The target was a single-stranded DNA-binding protein from Alloscardovia omnicolens: MFQAQIMGTVGAPAETKTFNNGNMLTRVSVAISQGYYSKDQKKWVDSTPATVWVSVQTYKDRPAYVMSTLNKGDNVLVTGMFEVYDYQDKNGQPRTGYRMTVDNIAIVPKKPKNNQPGTPQFSSGYNNPPQYTPSVPQGAVDDPWSVGDEVTF

The starting design was a 67-residue minibinder: NEAEKQELLEMEAHLDAELIREAVRQNGGKMSKKKAYALVSDFARSLAEQLDADRDEVLEMLLNILQ

Predicted starting complex, target first:
Amino acid sequence: MFQAQIMGTVGAPAETKTFNNGNMLTRVSVAISQGYYSKDQKKWVDSTPATVWVSVQTYKDRPAYVMSTLNKGDNVLVTGMFEVYDYQDKNGQPRTGYRMTVDNIAIVPKKPKNNQPGTPQFSSGYNNPPQYTPSVPQGAVDDPWSVGDEVTF
Amino acid sequence: NEAEKQELLEMEAHLDAELIREAVRQNGGKMSKKKAYALVSDFARSLAEQLDADRDEVLEMLLNILQ
């Protein structure tokens, strides 16, 4: 495993899951654009792949709170442990996934900058933090130990 | 777009499947079908809300991955 730093764009709001042991996992997807600036074209030229999706996750309260304030399109700087994993898509084709466990996360202000008078801007911040999103109680079933067939994964 | 959304959904669904498998292992390696379905359904609801996807499609996806 290796320590990494990424900068990217949030693709969807974060979600939090609560487990039986009381642990809460918060996860958000981050898009990383790959490429270079072409002097000939005076614009960005995409690499292959042009976009890498990273699943950014944490069990820690403070990073989780920051992630819960994010909206689609927000820019973030993330440091932490980077992992690569394999999976198959619905057609059985091999795919590579990327996961990062957060050590630190910071919201990066959007452009433009320095063309405006005077004041650095933060458009993100501490707002109404969502609580974790727990499992909905099953109204007809309140006993997680109900007898019956069992599954093993 | 839709292709990128589908790729992201499948990526996240496989991560959720690993979390579900871990939850079953922590429950002594077994879990009732009713409890397991409720757990998978909760993951599907959460992921579908996160990625603005159809809950029933996500549920079917998770069940297929876990088979």

The site lay mainly on the target's strands, which offered aromatic side chains (F19, W53, Y85, Y87), basic ones (K17, R27, R99) and small polar ones (S29, S55). The binder laid the first two of its three helices across them and also reached the target's C-terminal tail. Every structure and every change in binding described here was computed, not measured.

## Trial 1

We began with L8->H, at a first-helix leucine that rested on the target's S29 and W53. Introduced into the binder, it gave improved predicted affinity and was carried forward. Histidine stayed against W53, where a flat ring may suit the indole. The pose also shifted, trading some salt bridges for one between the binder's D42 and the target's K17, so the gain may not have been purely local.

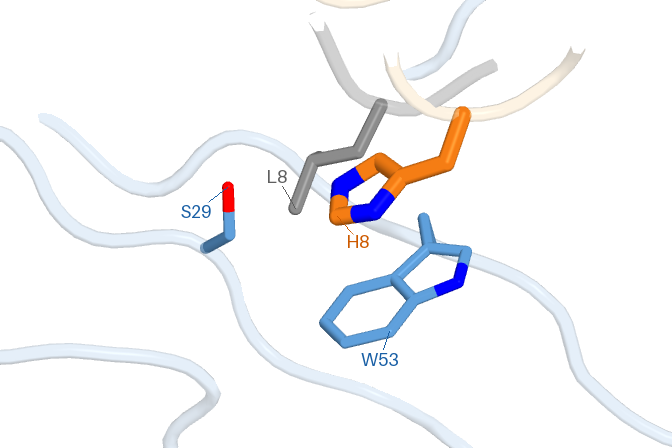
L8->H beside the target's S29 and W53, with the old side chain gray, the new one orange and target residues blue. Throughout, dashed lines are the polar contacts of just the one model drawn; a bond that most other predictions lack is treated as absent in the text.

## Trial 2

D42->Q changed the second-helix aspartate that paired with the target's K17. Next to the best design so far, this variant was predicted to bind far worse. It could not be placed reliably on the target. Glutamine carries no charge, so losing the salt bridge was the likely cost.

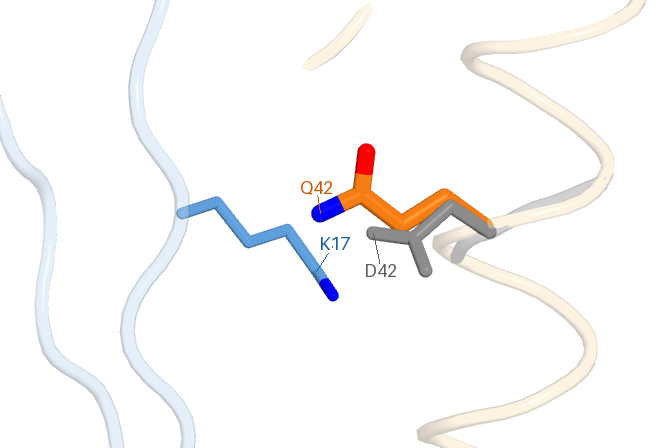
D42->Q beside the target's K17.

## Trial 3

The neighboring phenylalanine lay against the target's K17 and F19. When F43->L was applied, modelled binding weakened sharply, and no dependable pose emerged. Leucine is hydrophobic too, but probably could not replace the ring's broad face.

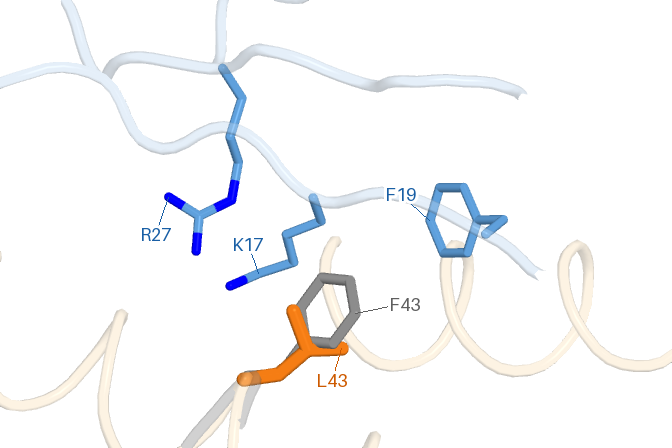
F43->L with the target's K17, F19 and R27.

## Trial 4

L15->N replaced a first-helix leucine that touched the target's Y85. With it, the binder was predicted to grip the target far better, and this became the best design so far. Asparagine hydrogen-bonded to the target's S55, Q57 and R99. An amide can both donate and accept hydrogen bonds, and it apparently satisfied a polar patch that leucine could only cover.

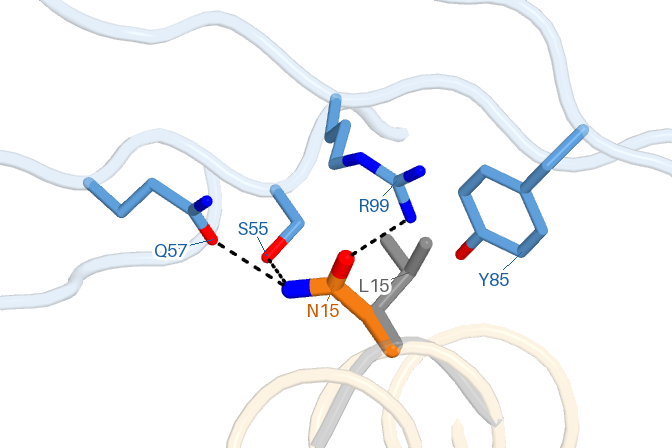
L15->N among the target's S55, Q57, Y85 and R99.

## Trial 5

N15->K + L47->Q changed that asparagine and a second-helix leucine that grazed the target's R27. With the best design so far as the baseline, the pair greatly lowered predicted affinity. The binding mode became uncertain. Lysine would bring positive charge near the target's R99, while glutamine might loosen the binder's core; either could have been responsible.

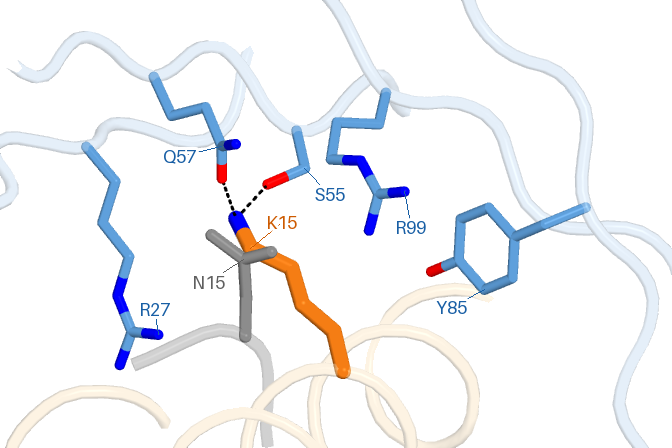
N15->K with the target's R27, S55, Q57, Y85 and R99.

## Trial 6

By now the binder's H8 hydrogen-bonded to the target's S29 as well as touching W53. Introducing H8->M severely compromised predicted affinity. No trustworthy pose was found, perhaps because methionine offers neither a ring nor a good hydrogen-bonding group.

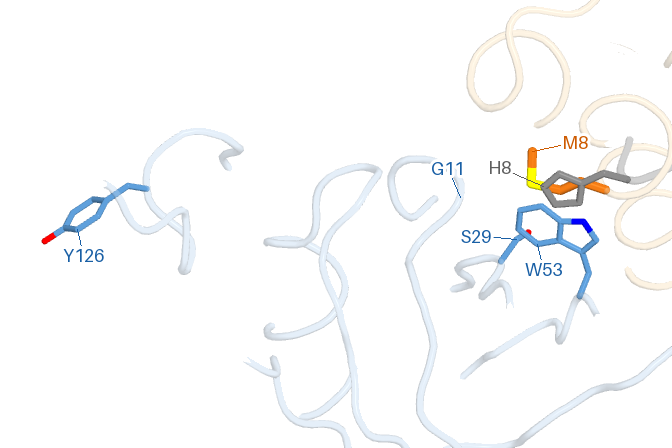
H8->M near the target's S29 and W53.

## Trial 7

A36->T altered a second-helix alanine touching W145 in the target's tail. The variant was predicted to bind about as well as the best design so far, and was not kept. Threonine found no lasting partner, the pose shifted, and contacts with the target's E150 and F153 disappeared. The tail seemed to contribute little.

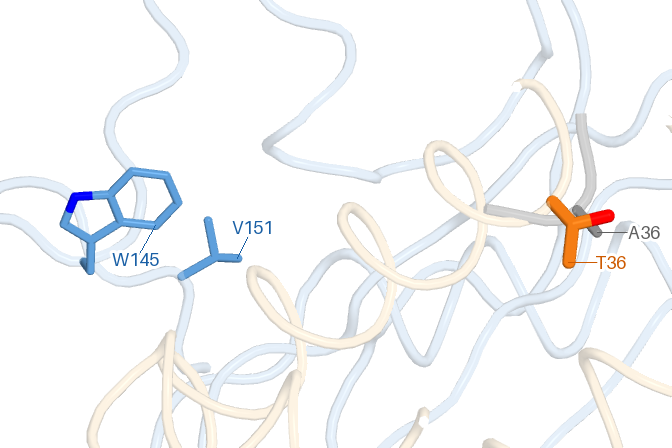
A36->T near the target's W145 and V151.

## Trial 8

The binder's R21, on the first helix, leaned on the target's last residue, F153. When R21->H was applied, predicted binding persisted essentially unchanged, and arginine stayed. Histidine touched F153 too, so either side chain apparently served.

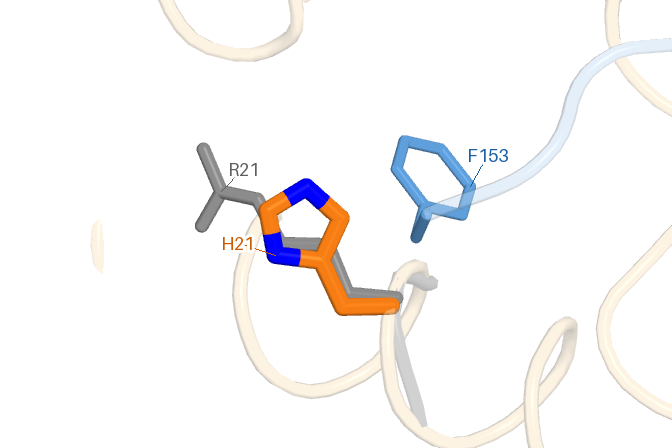
R21->H beside the target's F153.

## Trial 9

E60->R reversed a charge on the third helix, where glutamate had no regular partner on the target. With it, the modelled grip was about the same, and the substitution was dropped. Arginine found no partner either. The pose shifted and shed tail contacts, again suggesting that these were dispensable.

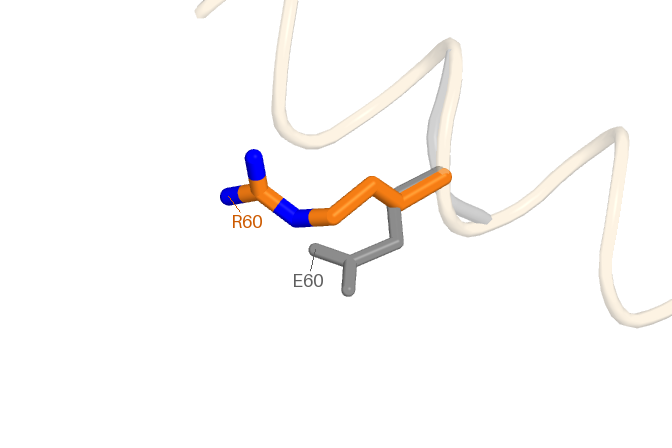
E60->R, with no target residue close enough to draw.

## Trial 10

E12->A + K35->A trimmed two side chains. The first-helix glutamate had hydrogen-bonded to the target's S29 and S55, while the second-helix lysine only brushed N21's neighbor, N20. Against the best design so far, the pair raised predicted affinity, and both were carried forward.

The binder's A12 just reached S55, and A35 had no stable contact. Its S46 gained a hydrogen bond to the target's E15, while its N15 lost the one to S55. Removing glutamate may have spared the cost of burying a charge, but the contacts did not clearly explain the gain, and neither substitution was tested alone.

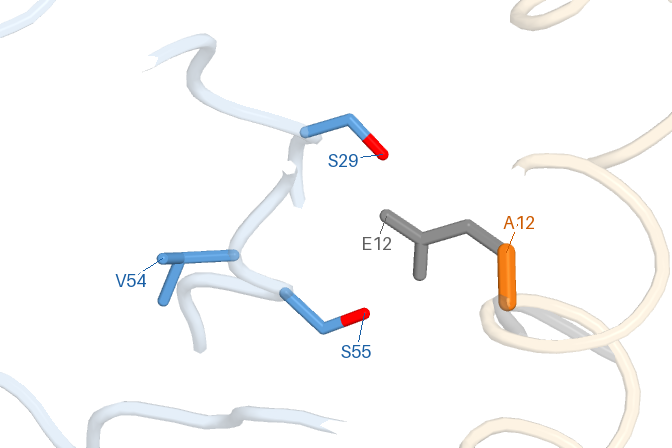
E12->A with the target's S29, V54 and S55.

## Trial 11

L51->F enlarged a second-helix residue that lightly touched the target's S29. Introduced into the binder, it compromised predicted affinity. Phenylalanine did not engage the target, and the binder's S46 and Q50 lost hydrogen bonds to the target's R27 and P13, respectively. The extra bulk may have nudged the helix out of place.

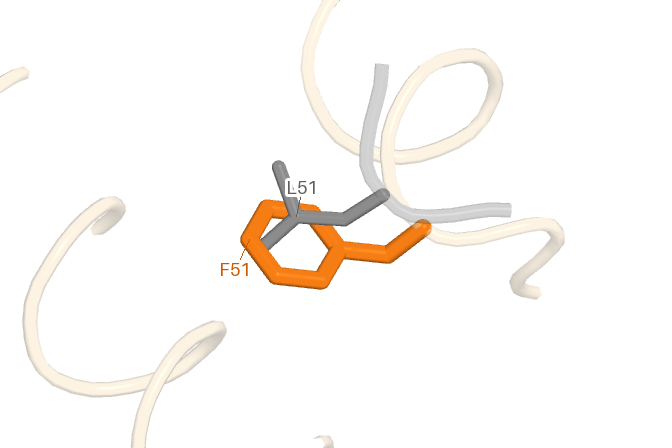
L51->F, with no target residue close enough to draw.

## Trial 12

H8->R + Q50->F changed the histidine at the target's S29 and W53, along with a second-helix glutamine that touched the target's A12 and hydrogen-bonded to P13 and R27. Next to the best design so far, this variant was predicted to bind much worse. Its placement was unreliable. Phenylalanine cannot make glutamine's hydrogen bonds, and arginine may have fitted poorly, but the two effects could not be separated.

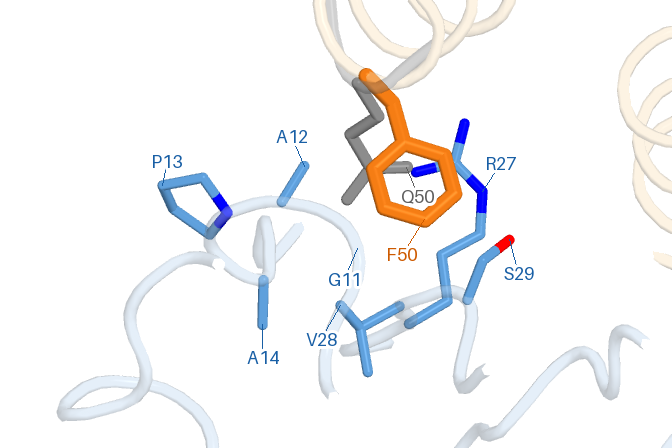
Q50->F near the target's A12, P13, A14 and R27.

## Trial 13

L47->P returned to the leucine at the edge of the target's R27. When it was applied, computed binding weakened greatly, with no convincing pose. Proline lacks a backbone amide hydrogen and probably distorted the helix carrying the binder's D42, F43 and Q50.

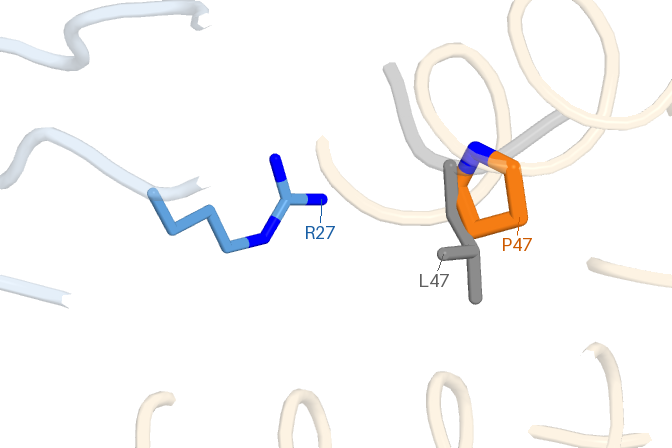
L47->P beside the target's R27.

## Trial 14

L39->M changed a second-helix leucine resting on the target's F19. With it, the binder was expected to grip about the same, and leucine was retained. Methionine also lay against F19, suggesting that either medium-sized hydrophobic side chain would do.

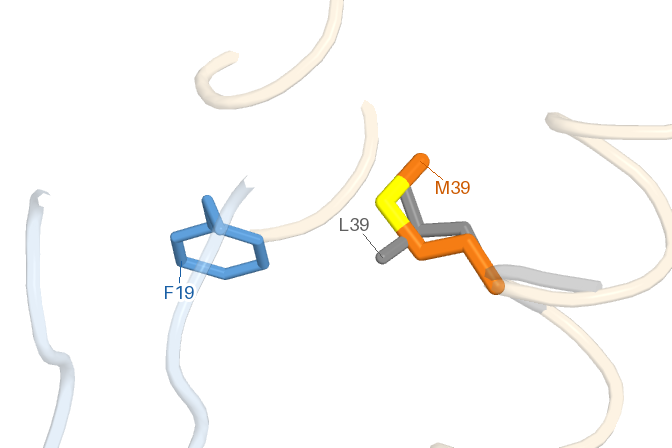
L39->M against the target's F19.

## Trial 15

E22->D + L47->E altered two residues with only glancing contacts, to the target's Y59 and R27 respectively. From the baseline of the best design so far, the pair lowered predicted affinity steeply. Aspartate made no lasting contact. The new glutamate formed a salt bridge with R27, but the binder's D16 no longer nestled against that arginine and Q50 lost a hydrogen bond to it. The bridge may have displaced better interactions, although E22->D could have contributed.

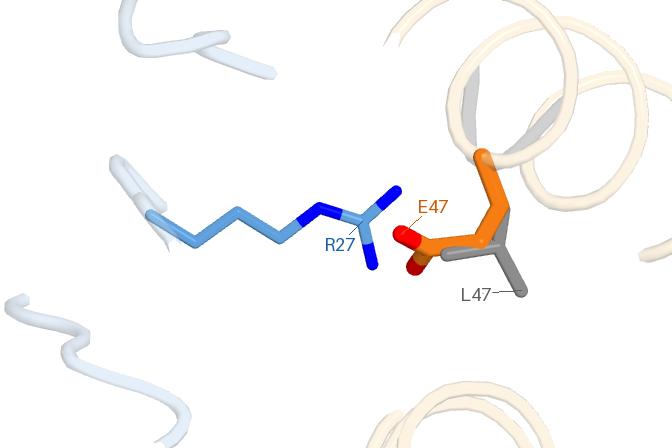
L47->E beside the target's R27.

## Trial 16

The binder's M11, on the first helix, sat among the target's W53, Y87 and G97, with a backbone hydrogen bond to Y85. Introducing M11->I badly compromised predicted affinity and left the pose unresolved. Isoleucine branches close to the backbone and probably could not follow methionine into this pocket.

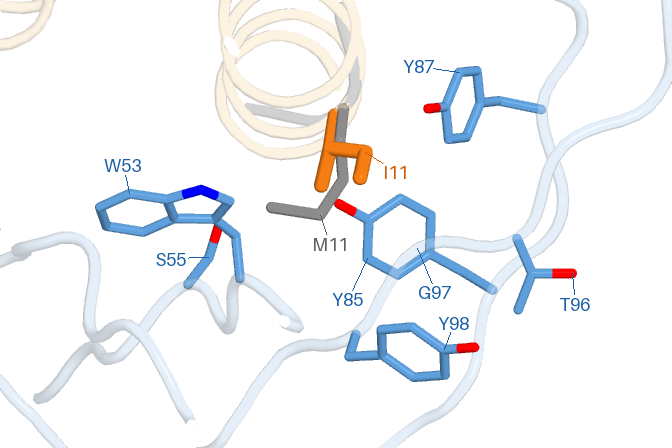
M11->I among the target's W53, Y85, Y87 and G97.

## Trial 17

M11->E put a charge in place of the same pocket-filling methionine. Next to the best design so far, the variant was predicted to bind far worse. Glutamate reached the target's Y87 and G97 but lost W53 and Y85, and the binder's H8 lost its bond to S29. Taken with isoleucine, this suggested that the pocket needed both a flexible shape and nonpolar character.

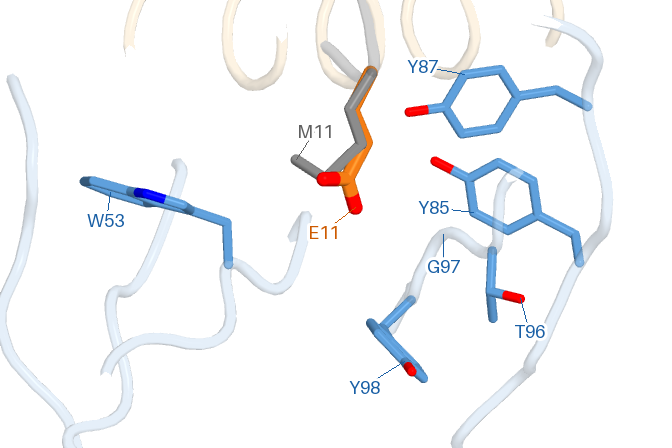
M11->E among the target's W53, Y85, Y87 and G97.

## Trial 18

Q50->N shortened the glutamine that bonded to the target's P13 and R27. When it was applied, predicted binding weakened. Asparagine still touched the target's A12 but made none of those hydrogen bonds. The amide was the same, so reach was probably what mattered.

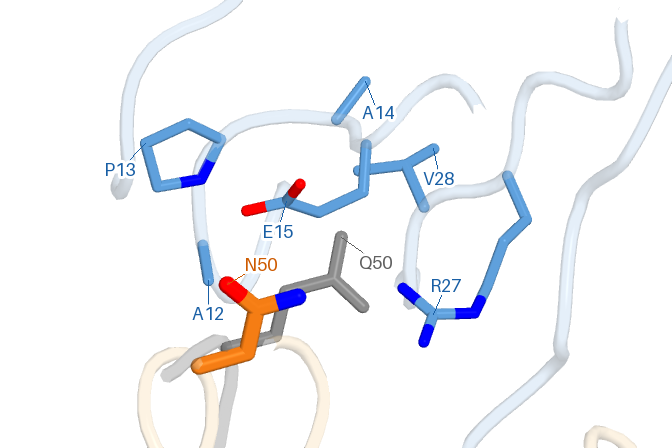
Q50->N near the target's A12, P13 and R27.

## Trial 19

H8->L restored the starting residue in place of the histidine contacting the target's S29 and W53. With it, the modelled grip was far worse. Leucine still met W53 but could not hydrogen-bond to S29. As with methionine, hydrophobic contact alone seemed insufficient.

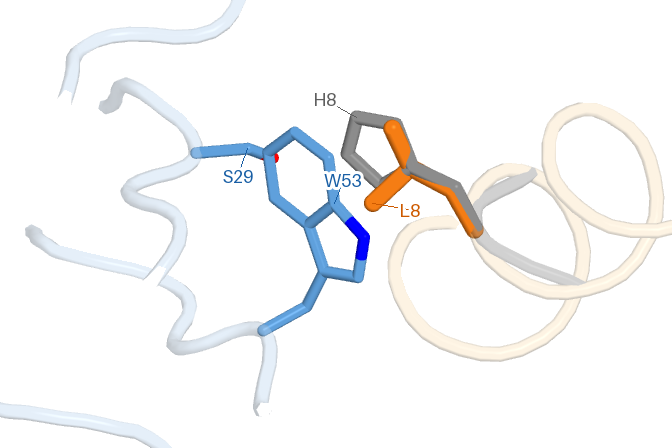
H8->L beside the target's S29 and W53.

## The design and its target

The overall best design came from trial 10 and carried L8->H + E12->A + L15->N + K35->A: NEAEKQEHLEMAAHNDAELIREAVRQNGGKMSKKAAYALVSDFARSLAEQLDADRDEVLEMLLNILQ

It was predicted to bind far better than the start, with a confidently modelled interface.

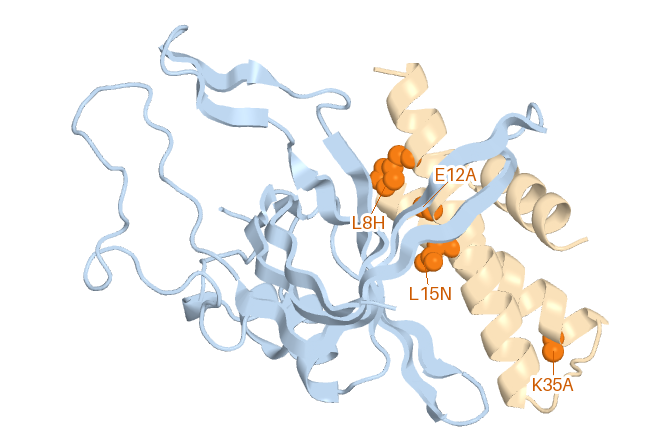
The final complex, with the target pale blue, the binder pale orange and side chains that differ from the start as orange spheres.

So what did this target want? On the binder's first helix, the predictions favored histidine at 8, to meet the target's W53 and S29; flexible, nonpolar methionine at 11, between W53 and Y87; and asparagine at 15, to bond with Q57 and R99. Alanines at 12 and 35 were favored as a pair.

On the second helix, they favored a negative charge at 42 for the target's K17, an aromatic ring at 43 against F19, and glutamine's full reach at 50 for P13 and R27. Binder position 39 accepted leucine or methionine, and the changes at 21, 36 and 60 made little predicted difference.

The predictions argued against aliphatic side chains at binder position 8, branching or charge at 11, and extra bulk at 51. They also favored keeping leucine at 47, where proline was costly and polar replacements, tried only alongside other substitutions, fared poorly even when a new salt bridge formed.